A phenylalanine on a strand of the molybdopterin synthase sulfur carrier subunit, from the Terrabacteria group, marks the site explored here. Around it lie a largely nonpolar surface, a lysine and an arginine on one flank, and the chain's proline-rich tail. The binder is a helical miniprotein of 66 residues. All structures and effects on binding come from computation, not measurement, and may be mistaken.

The target sequence is: MASRILKAVITHEMRPHRPMKIAIKLFAGLRDRAGTGDLSVELPEGATVRDAIEAAQHNAPKKWAAPTSLMAAVNNEYVEFTDTVADGDELALIPPVSGG

The starting binder is: PPSRGRFSPEFEEAIRRILALARRFRAGEISEEEFRREAEALFVRYVLPHEGWTARDFEDMFNFFR

Predicted starting complex, target first:
């Protein structure tokens, strides 16, 4: 009885997640603060828009902090920071402006 | 934390409309010329006046979304 249970426990180590490549476009003040308007980040499968923004802060030529609020679009659609991204996605980040 | 005074309603709506135009273009509903013309009008009126935004940003946005 116990041997059947043991056999079911171990099949093999789970395959590591492949990194996804996400293209990121920064506009206006974001571009200037980051030191580039174009970034590529690598993220694990299941990563979110928020994770991509954090990776962009790390990968930028200049140290920058993304604003706490900004608009994000993936493949021409507005997205939430909690939405997942997919390999090859293009993420546009649009900085806040003063509300008059 | 919520967006406060950092996004004017007119600015946010303009970005949303530009994105919608891009989707219509990719779906074959409007031409690239129509997409550019209408997106540029929205950008010039509601986006370009804000600090940090330039005509280059429109070209980058258009090329990224088309």

The binder's first helix lies along target Met71, Asn76 and Ile94, its third helix covers target Lys25 and Phe27, and a loop meets the tail. Every mutation is in the binder, and each trial is compared with the reference, the best design so far.

The first trial changes Arg23 to Asn. This first-helix arginine hydrogen-bonds to the backbone of target Asn76 and rests against Asn76 and Glu77. Predicted binding is essentially unchanged, so the reference stays. The shorter asparagine only grazes target Asn75 and Asn76, which suggests that the arginine's contacts here contribute little.

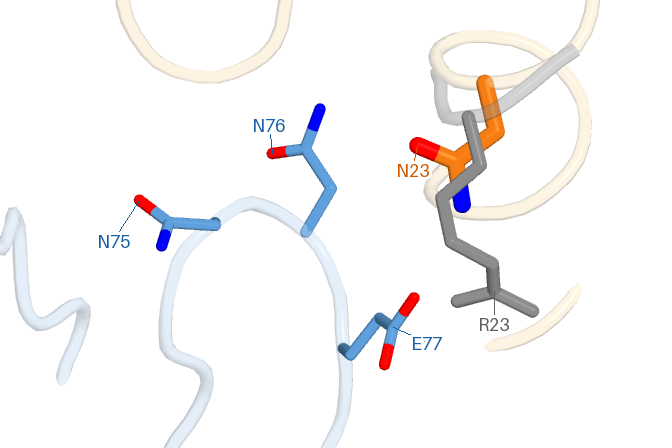
Arg23 to Asn near target Asn75, Asn76 and Glu77, with the old side chain in gray, the new one in orange and target residues in blue. Here and below, any dashes link polar atoms that lie close in one sampled model; some don't hold up in repeat predictions, and the text doesn't count them.

Trial 2 changes Trp53 to Ile, in the loop where the tryptophan lies against target Phe27, Ala28, Ile94 and Pro95. The mutation is predicted to impair binding severely, and the model cannot place the binder with confidence. A short, branched side chain probably cannot span the surface that a flat aromatic ring covers.

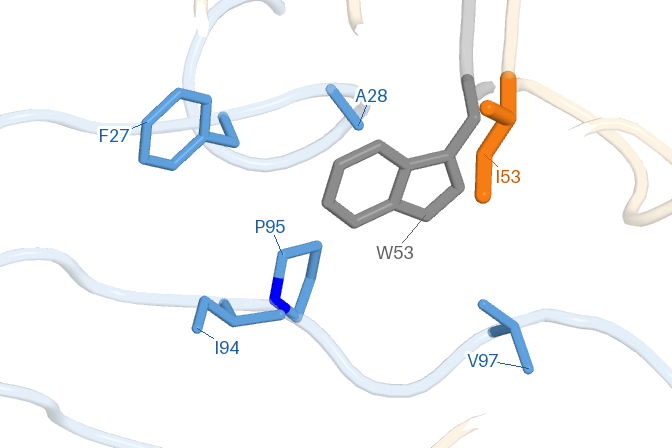
Trp53 to Ile among target Phe27, Ala28, Ile94 and Pro95.

Trial 3 combines Ile15 to Val with Asp57 to Asn. Ile15, in the first helix, touches target Met71. Asp57, in the third, forms a salt bridge with target Arg31 and a hydrogen bond to the backbone of Ala28. Predicted binding is much weaker. Val15 still reaches Met71, but Asn57 loses both polar interactions and only brushes Ala28. The missing negative charge is the likelier cause, although the pair cannot be separated.

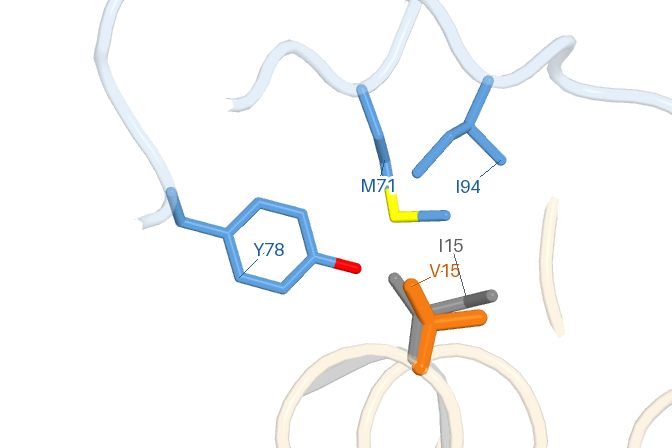
Ile15 to Val beside target Met71, Tyr78 and Ile94.

In trial 4, Asp57 to Tyr comes with Asp60 to Gln. Asp57 pairs with target Arg31, while Asp60, a helical turn away, pairs with target Lys25 and touches Phe27. The predicted effect is strongly negative, with no reliable bound structure. Removing both carboxylates plausibly leaves the target's two positive groups without partners.

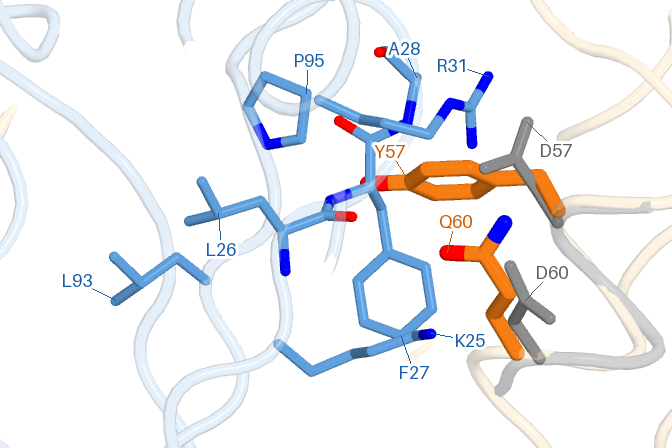
Asp57 to Tyr and Asp60 to Gln, laid onto the reference pose near target Lys25, Phe27 and Arg31.

Trial 5 makes Pro1 to His and Phe11 to Val. Pro1 has no lasting contact with the target, whereas Phe11, in the first helix, sits on target Ile94 and Val97. This variant is less likely to bind, by the model. His1 also stays clear of the target, Val11 keeps only Val97, and binder Ile15 loses target Met71. The smaller side chain at position 11 may leave the nonpolar surface underfilled.

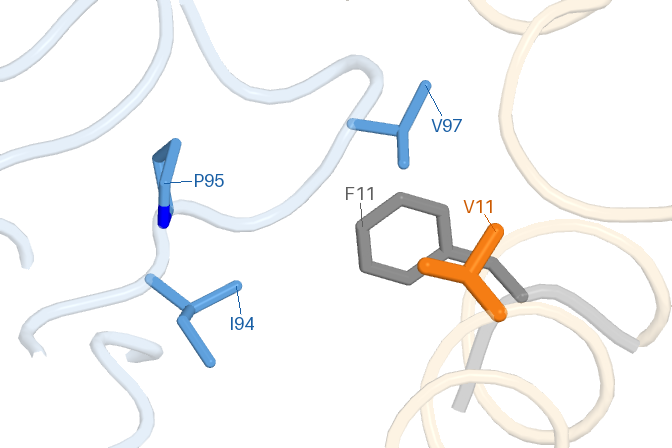
Phe11 to Val next to target Ile94, Pro95 and Val97.

Trial 6 pairs Leu19 to Phe with Asp57 to Arg. The first-helix leucine contacts target Ala73 and Asn76, and the aspartate is the partner of target Arg31. Together the mutations are predicted to diminish binding sharply, and no dependable arrangement emerges. An arginine facing Arg31 would turn attraction into repulsion, though crowding by the larger Phe19 could also contribute.

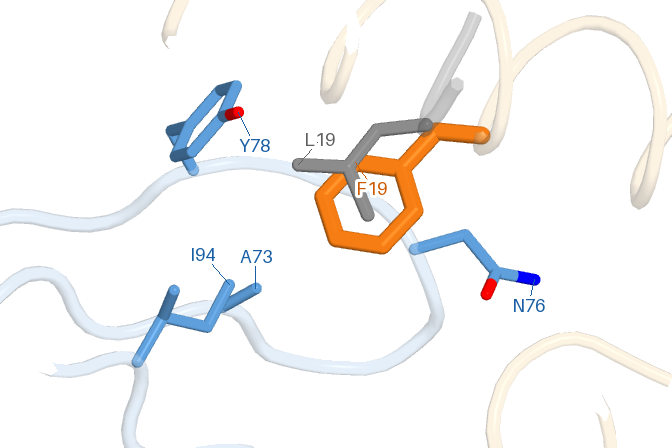
Leu19 to Phe near target Ala73, Asn76 and Tyr78.

Trial 7 alters the binder's opening loop with Gly5 to Ser and Phe7 to Pro. The glycine skims target Val97, and the phenylalanine lies across target Leu70, Met71, Pro95 and Pro96. Predicted binding is stronger, and this design becomes the reference. Ser5 makes a hydrogen bond involving backbone with target Ser69, and Pro7 retains Met71 and Pro96. Binder Glu12 gains a hydrogen bond with target Tyr78, while Ile15 shifts from Met71 to that tyrosine. Replacing glycine and adding proline both restrict a backbone, so a steadier loop may be the benefit, but neither mutation is tested alone.

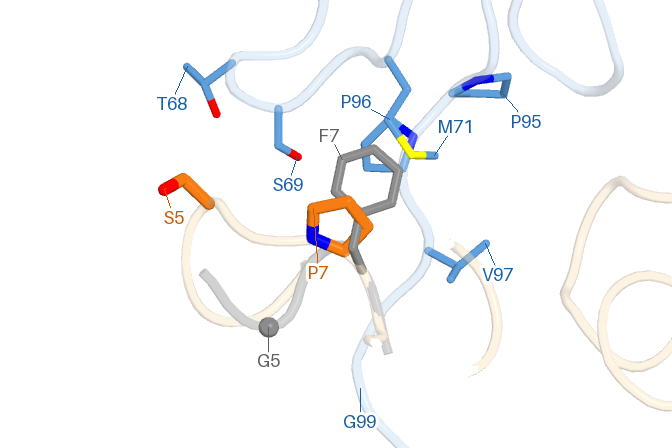
Gly5 to Ser and Phe7 to Pro around target Thr68, Ser69, Met71 and Pro96.

Trial 8 changes Gly52 to Asn, at a loop position that lightly touches target Ala28 and Gly29. The predicted effect is negative. Asn52 makes the same faint contacts, while binder Tyr-free helix positions Phe64 and Phe65 settle onto target Phe27 and Phe64 leaves Leu91. These shifts do not explain the result; perhaps the loop needs a backbone shape that glycine adopts most easily.

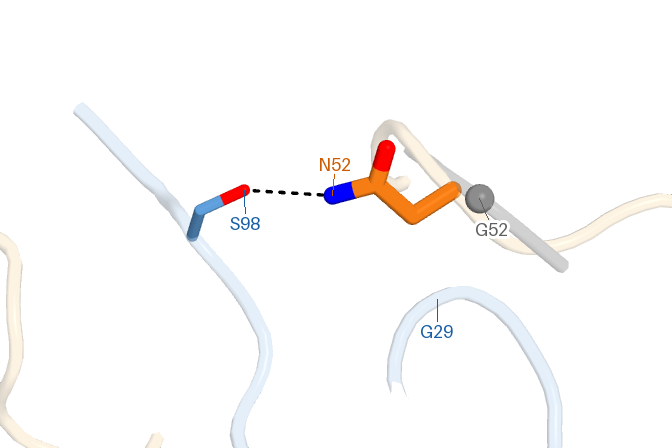
Gly52 to Asn near target Gly29 and Ser98.

Trial 9 changes Phe64 to Tyr, near the end of the third helix, where the ring lies over target Lys25, Glu90, Leu91 and Ala92. The mutation is predicted to improve binding and is carried into the reference. Tyr64 contacts target Lys25, Phe27 and Ala92, and binder Phe65 also reaches Phe27. The gain comes despite losing the links from binder Glu12 and Ile15 to target Tyr78, and a salt bridge from binder Arg26 to target Glu90. A ring with a polar tip may suit this border between nonpolar and charged residues.

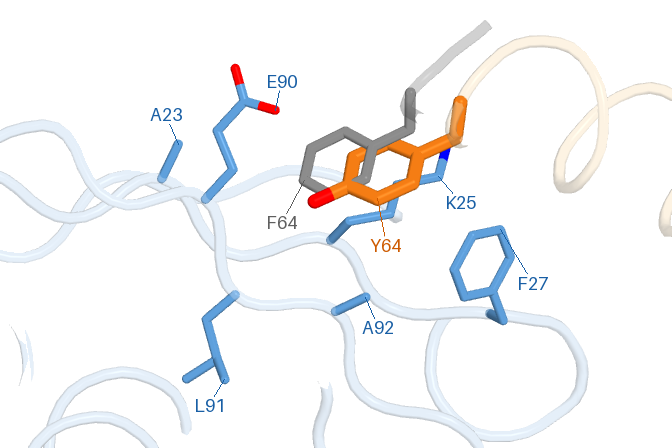
Phe64 to Tyr over target Lys25, Phe27, Glu90 and Ala92.

Trial 10 joins Phe11 to Met with Arg23 to Glu. Phe11 now contacts target Met71, Ile94 and Val97, and Arg23 still meets target Asn76 and Glu77. By the model, the variant is far less likely to bind, and its position on the target is uncertain. Flexible methionine may be a poor substitute for a rigid ring, and Glu23 could be repelled by Glu77.

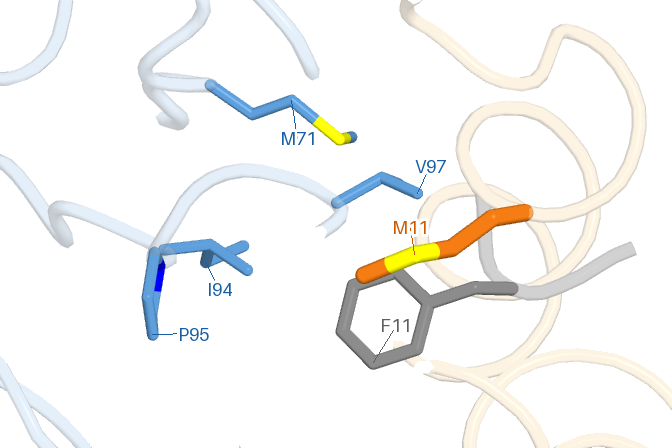
Phe11 to Met among target Met71, Ile94 and Val97.

In trial 11, the mutations are Glu51 to Asp and Trp53 to Lys. The glutamate just reaches target Gly100, and the tryptophan rests on target Ala28, Ile94 and Pro95. Predicted binding becomes far weaker, without a credible complex to inspect. Lysine is the more likely problem, since it brings a charge and no ring to a nonpolar patch.

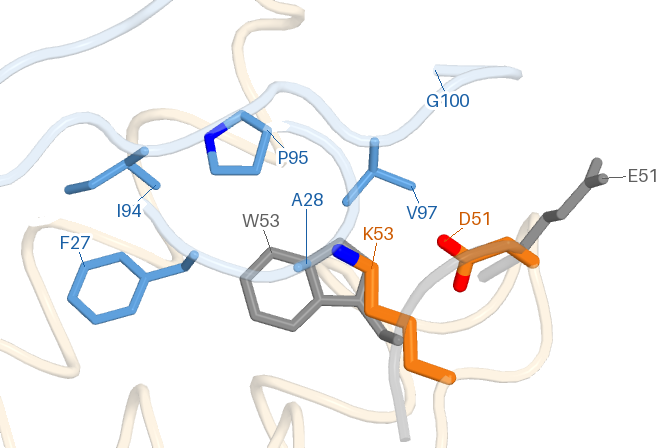
Glu51 to Asp and Trp53 to Lys near target Ala28, Ile94, Pro95 and Gly100.

Trial 12 combines Phe11 to Met with Tyr64 to Arg. The former ring touches target Met71, Ile94 and Val97, and the latter touches target Lys25, Phe27 and Ala92. The pair is predicted to impair binding greatly, and the model finds no convincing placement. Two aromatic contacts go at once and a positive charge arrives beside Lys25, so either mutation could be responsible.

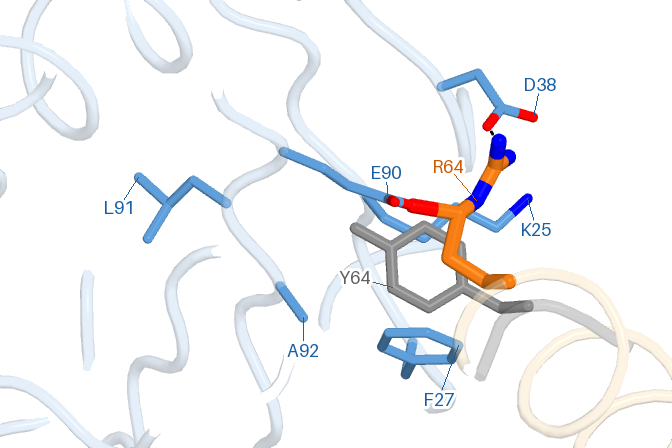
Tyr64 to Arg near target Lys25, Phe27 and Glu90.

Trial 13 changes Leu19 to Ile, where the leucine leans on target Asn76. The predicted effect is about neutral, and the reference keeps its leucine. Ile19 preserves the contact, although binder Arg23 slips off target Glu77. This spot seems to accept either shape of a medium-sized aliphatic side chain.

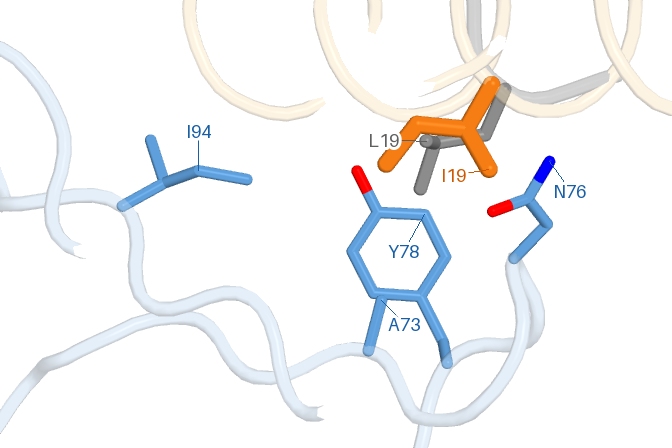
Leu19 to Ile beside target Ala73, Asn76 and Tyr78.

Trial 14 changes Phe11 to Ile, replacing the ring that spans target Met71, Ile94 and Val97. A large negative effect on binding is predicted. Ile11 touches only target Pro96, and binder His50 loses target Val97. Because this mutation stands alone, it indicates that hydrophobicity is not enough here: the phenyl ring's reach and flat shape probably matter.

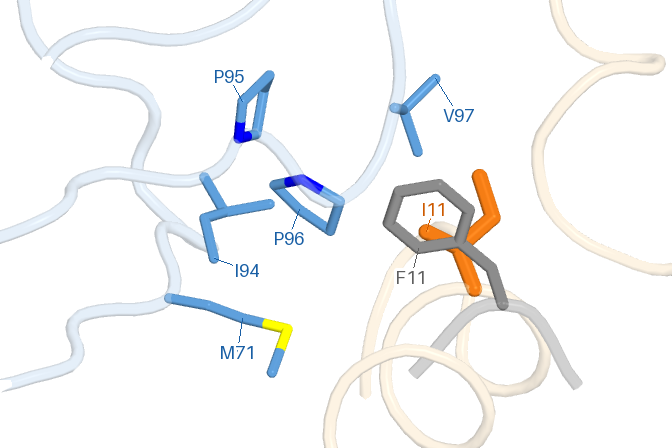
Phe11 to Ile among target Met71, Ile94, Pro96 and Val97.

Trial 15 makes Ser8 to Leu and Phe11 to Asn. The loop serine brushes target Val97, beside the phenylalanine's contacts with Met71, Ile94 and Val97. The combination is predicted to diminish binding substantially. Leu8 finds no stable partner. Asn11 touches Val97 and hydrogen-bonds to its backbone, but gives up Met71 and Ile94. The new bond apparently cannot make up for the lost nonpolar packing.

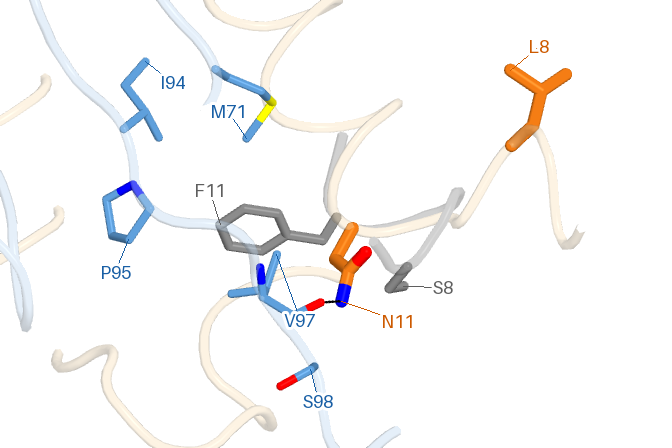
Ser8 to Leu and Phe11 to Asn near target Met71, Ile94 and Val97.

Trial 16 pairs Ile18 to Leu with Trp53 to Tyr. Ile18 makes no consistent target contact, while Trp53 covers target Ala28, Ile94 and Pro95. These mutations are predicted to boost binding, and both enter the reference. Leu18 remains outside the interface. Tyr53 lies against target Ala28, Pro95 and Val97 and hydrogen-bonds to the backbone of Pro95. Binder Ser5 also gains a hydrogen bond to target Thr68, Phe11 reaches Pro96, and Glu12 meets Tyr78. Tyrosine plausibly helps by keeping a ring while adding a well-placed hydroxyl, though Leu18 may act indirectly.

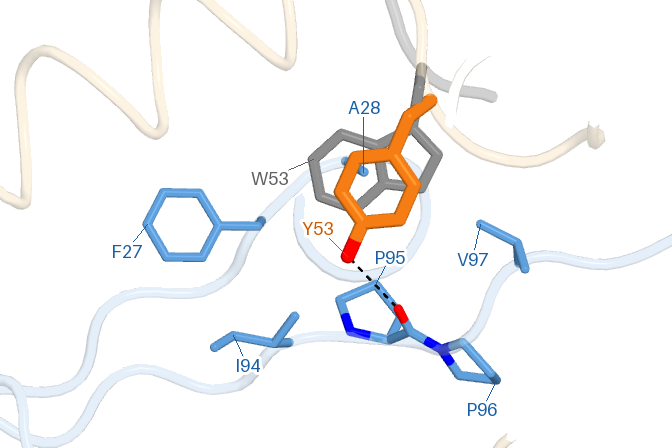
Trp53 to Tyr among target Ala28, Pro95 and Val97.

In trial 17, Phe11 to His accompanies Met61 to Ile. Phe11 now rests on target Met71, Pro96 and Val97, and the third-helix methionine on target Phe27 and Ile94. Much weaker binding is predicted, with no trustworthy docked structure. Histidine's ring is smaller and more polar, and isoleucine lacks methionine's reach, so both could loosen the nonpolar center.

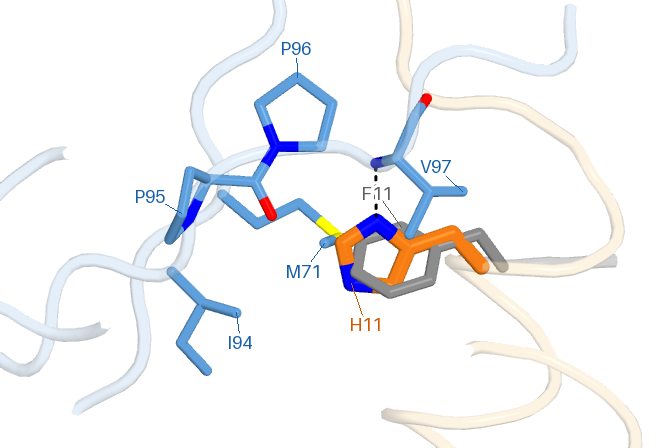
Phe11 to His beside target Met71, Pro96 and Val97.

Trial 18 changes Tyr64 to Lys and Phe65 to Asn. Both rings contact target Phe27 and Ala92, with Tyr64 also touching Lys25 and Phe65 touching Asn76. The model rates this variant much less likely to bind and cannot settle on a placement. The likely reason is the loss of aromatic cover over Phe27, perhaps compounded by a lysine facing Lys25.

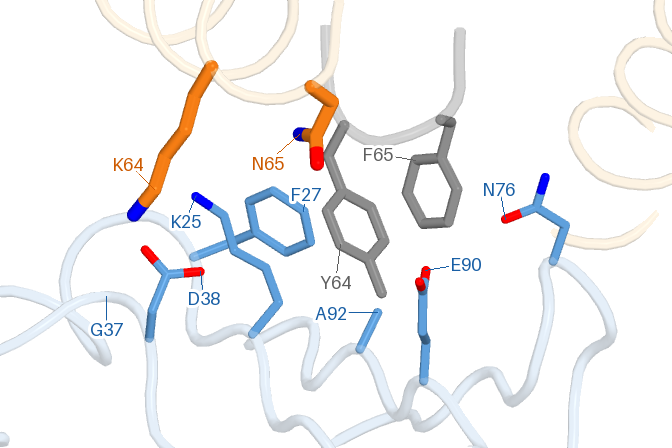
Tyr64 to Lys and Phe65 to Asn, laid onto the reference pose near target Lys25, Phe27, Asn76 and Ala92.

The best design overall comes from trial 16 and carries Gly5 to Ser, Phe7 to Pro, Ile18 to Leu, Trp53 to Tyr and Phe64 to Tyr. Its predicted binding is far stronger than the starting binder's, and its interface is modelled with confidence.

Its sequence is: PPSRSRPSPEFEEAIRRLLALARRFRAGEISEEEFRREAEALFVRYVLPHEGYTARDFEDMFNYFR

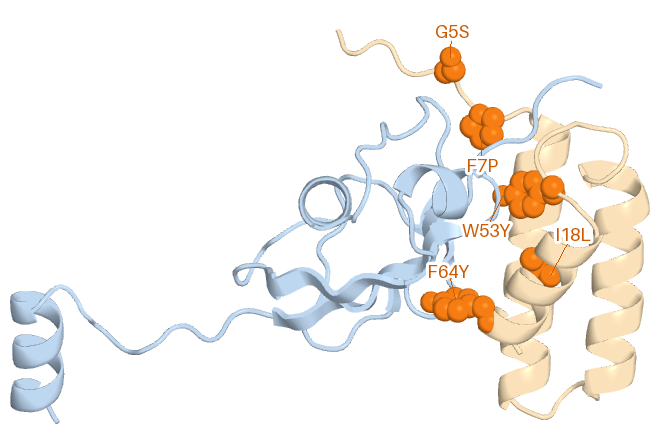
The whole final complex, with the target in pale blue, the binder in pale orange and side chains that differ from the start as orange spheres.

For this target, the predictions favor aromatic cover of the nonpolar surface, bordered by acidic residues. Binder position 11 is best served by phenylalanine against target Met71 and the tail. Position 53 favors a ring, with tyrosine able to bond to the backbone of target Pro95. Binder Tyr64, supported by Met61 and Phe65, covers target Phe27. Binder Asp57 and Asp60 complement target Arg31 and Lys25, although their evidence comes only from paired mutations. In the loops, the model prefers Ser5 and Pro7 together, and glycine at position 52. There is some latitude at binder positions 19 and 23, which accept isoleucine and asparagine respectively. The predictions argue against trading the rings at 11, 53 and 64 for aliphatic or small polar side chains, removing the aspartates' charge, or placing positive groups opposite target Lys25 and Arg31.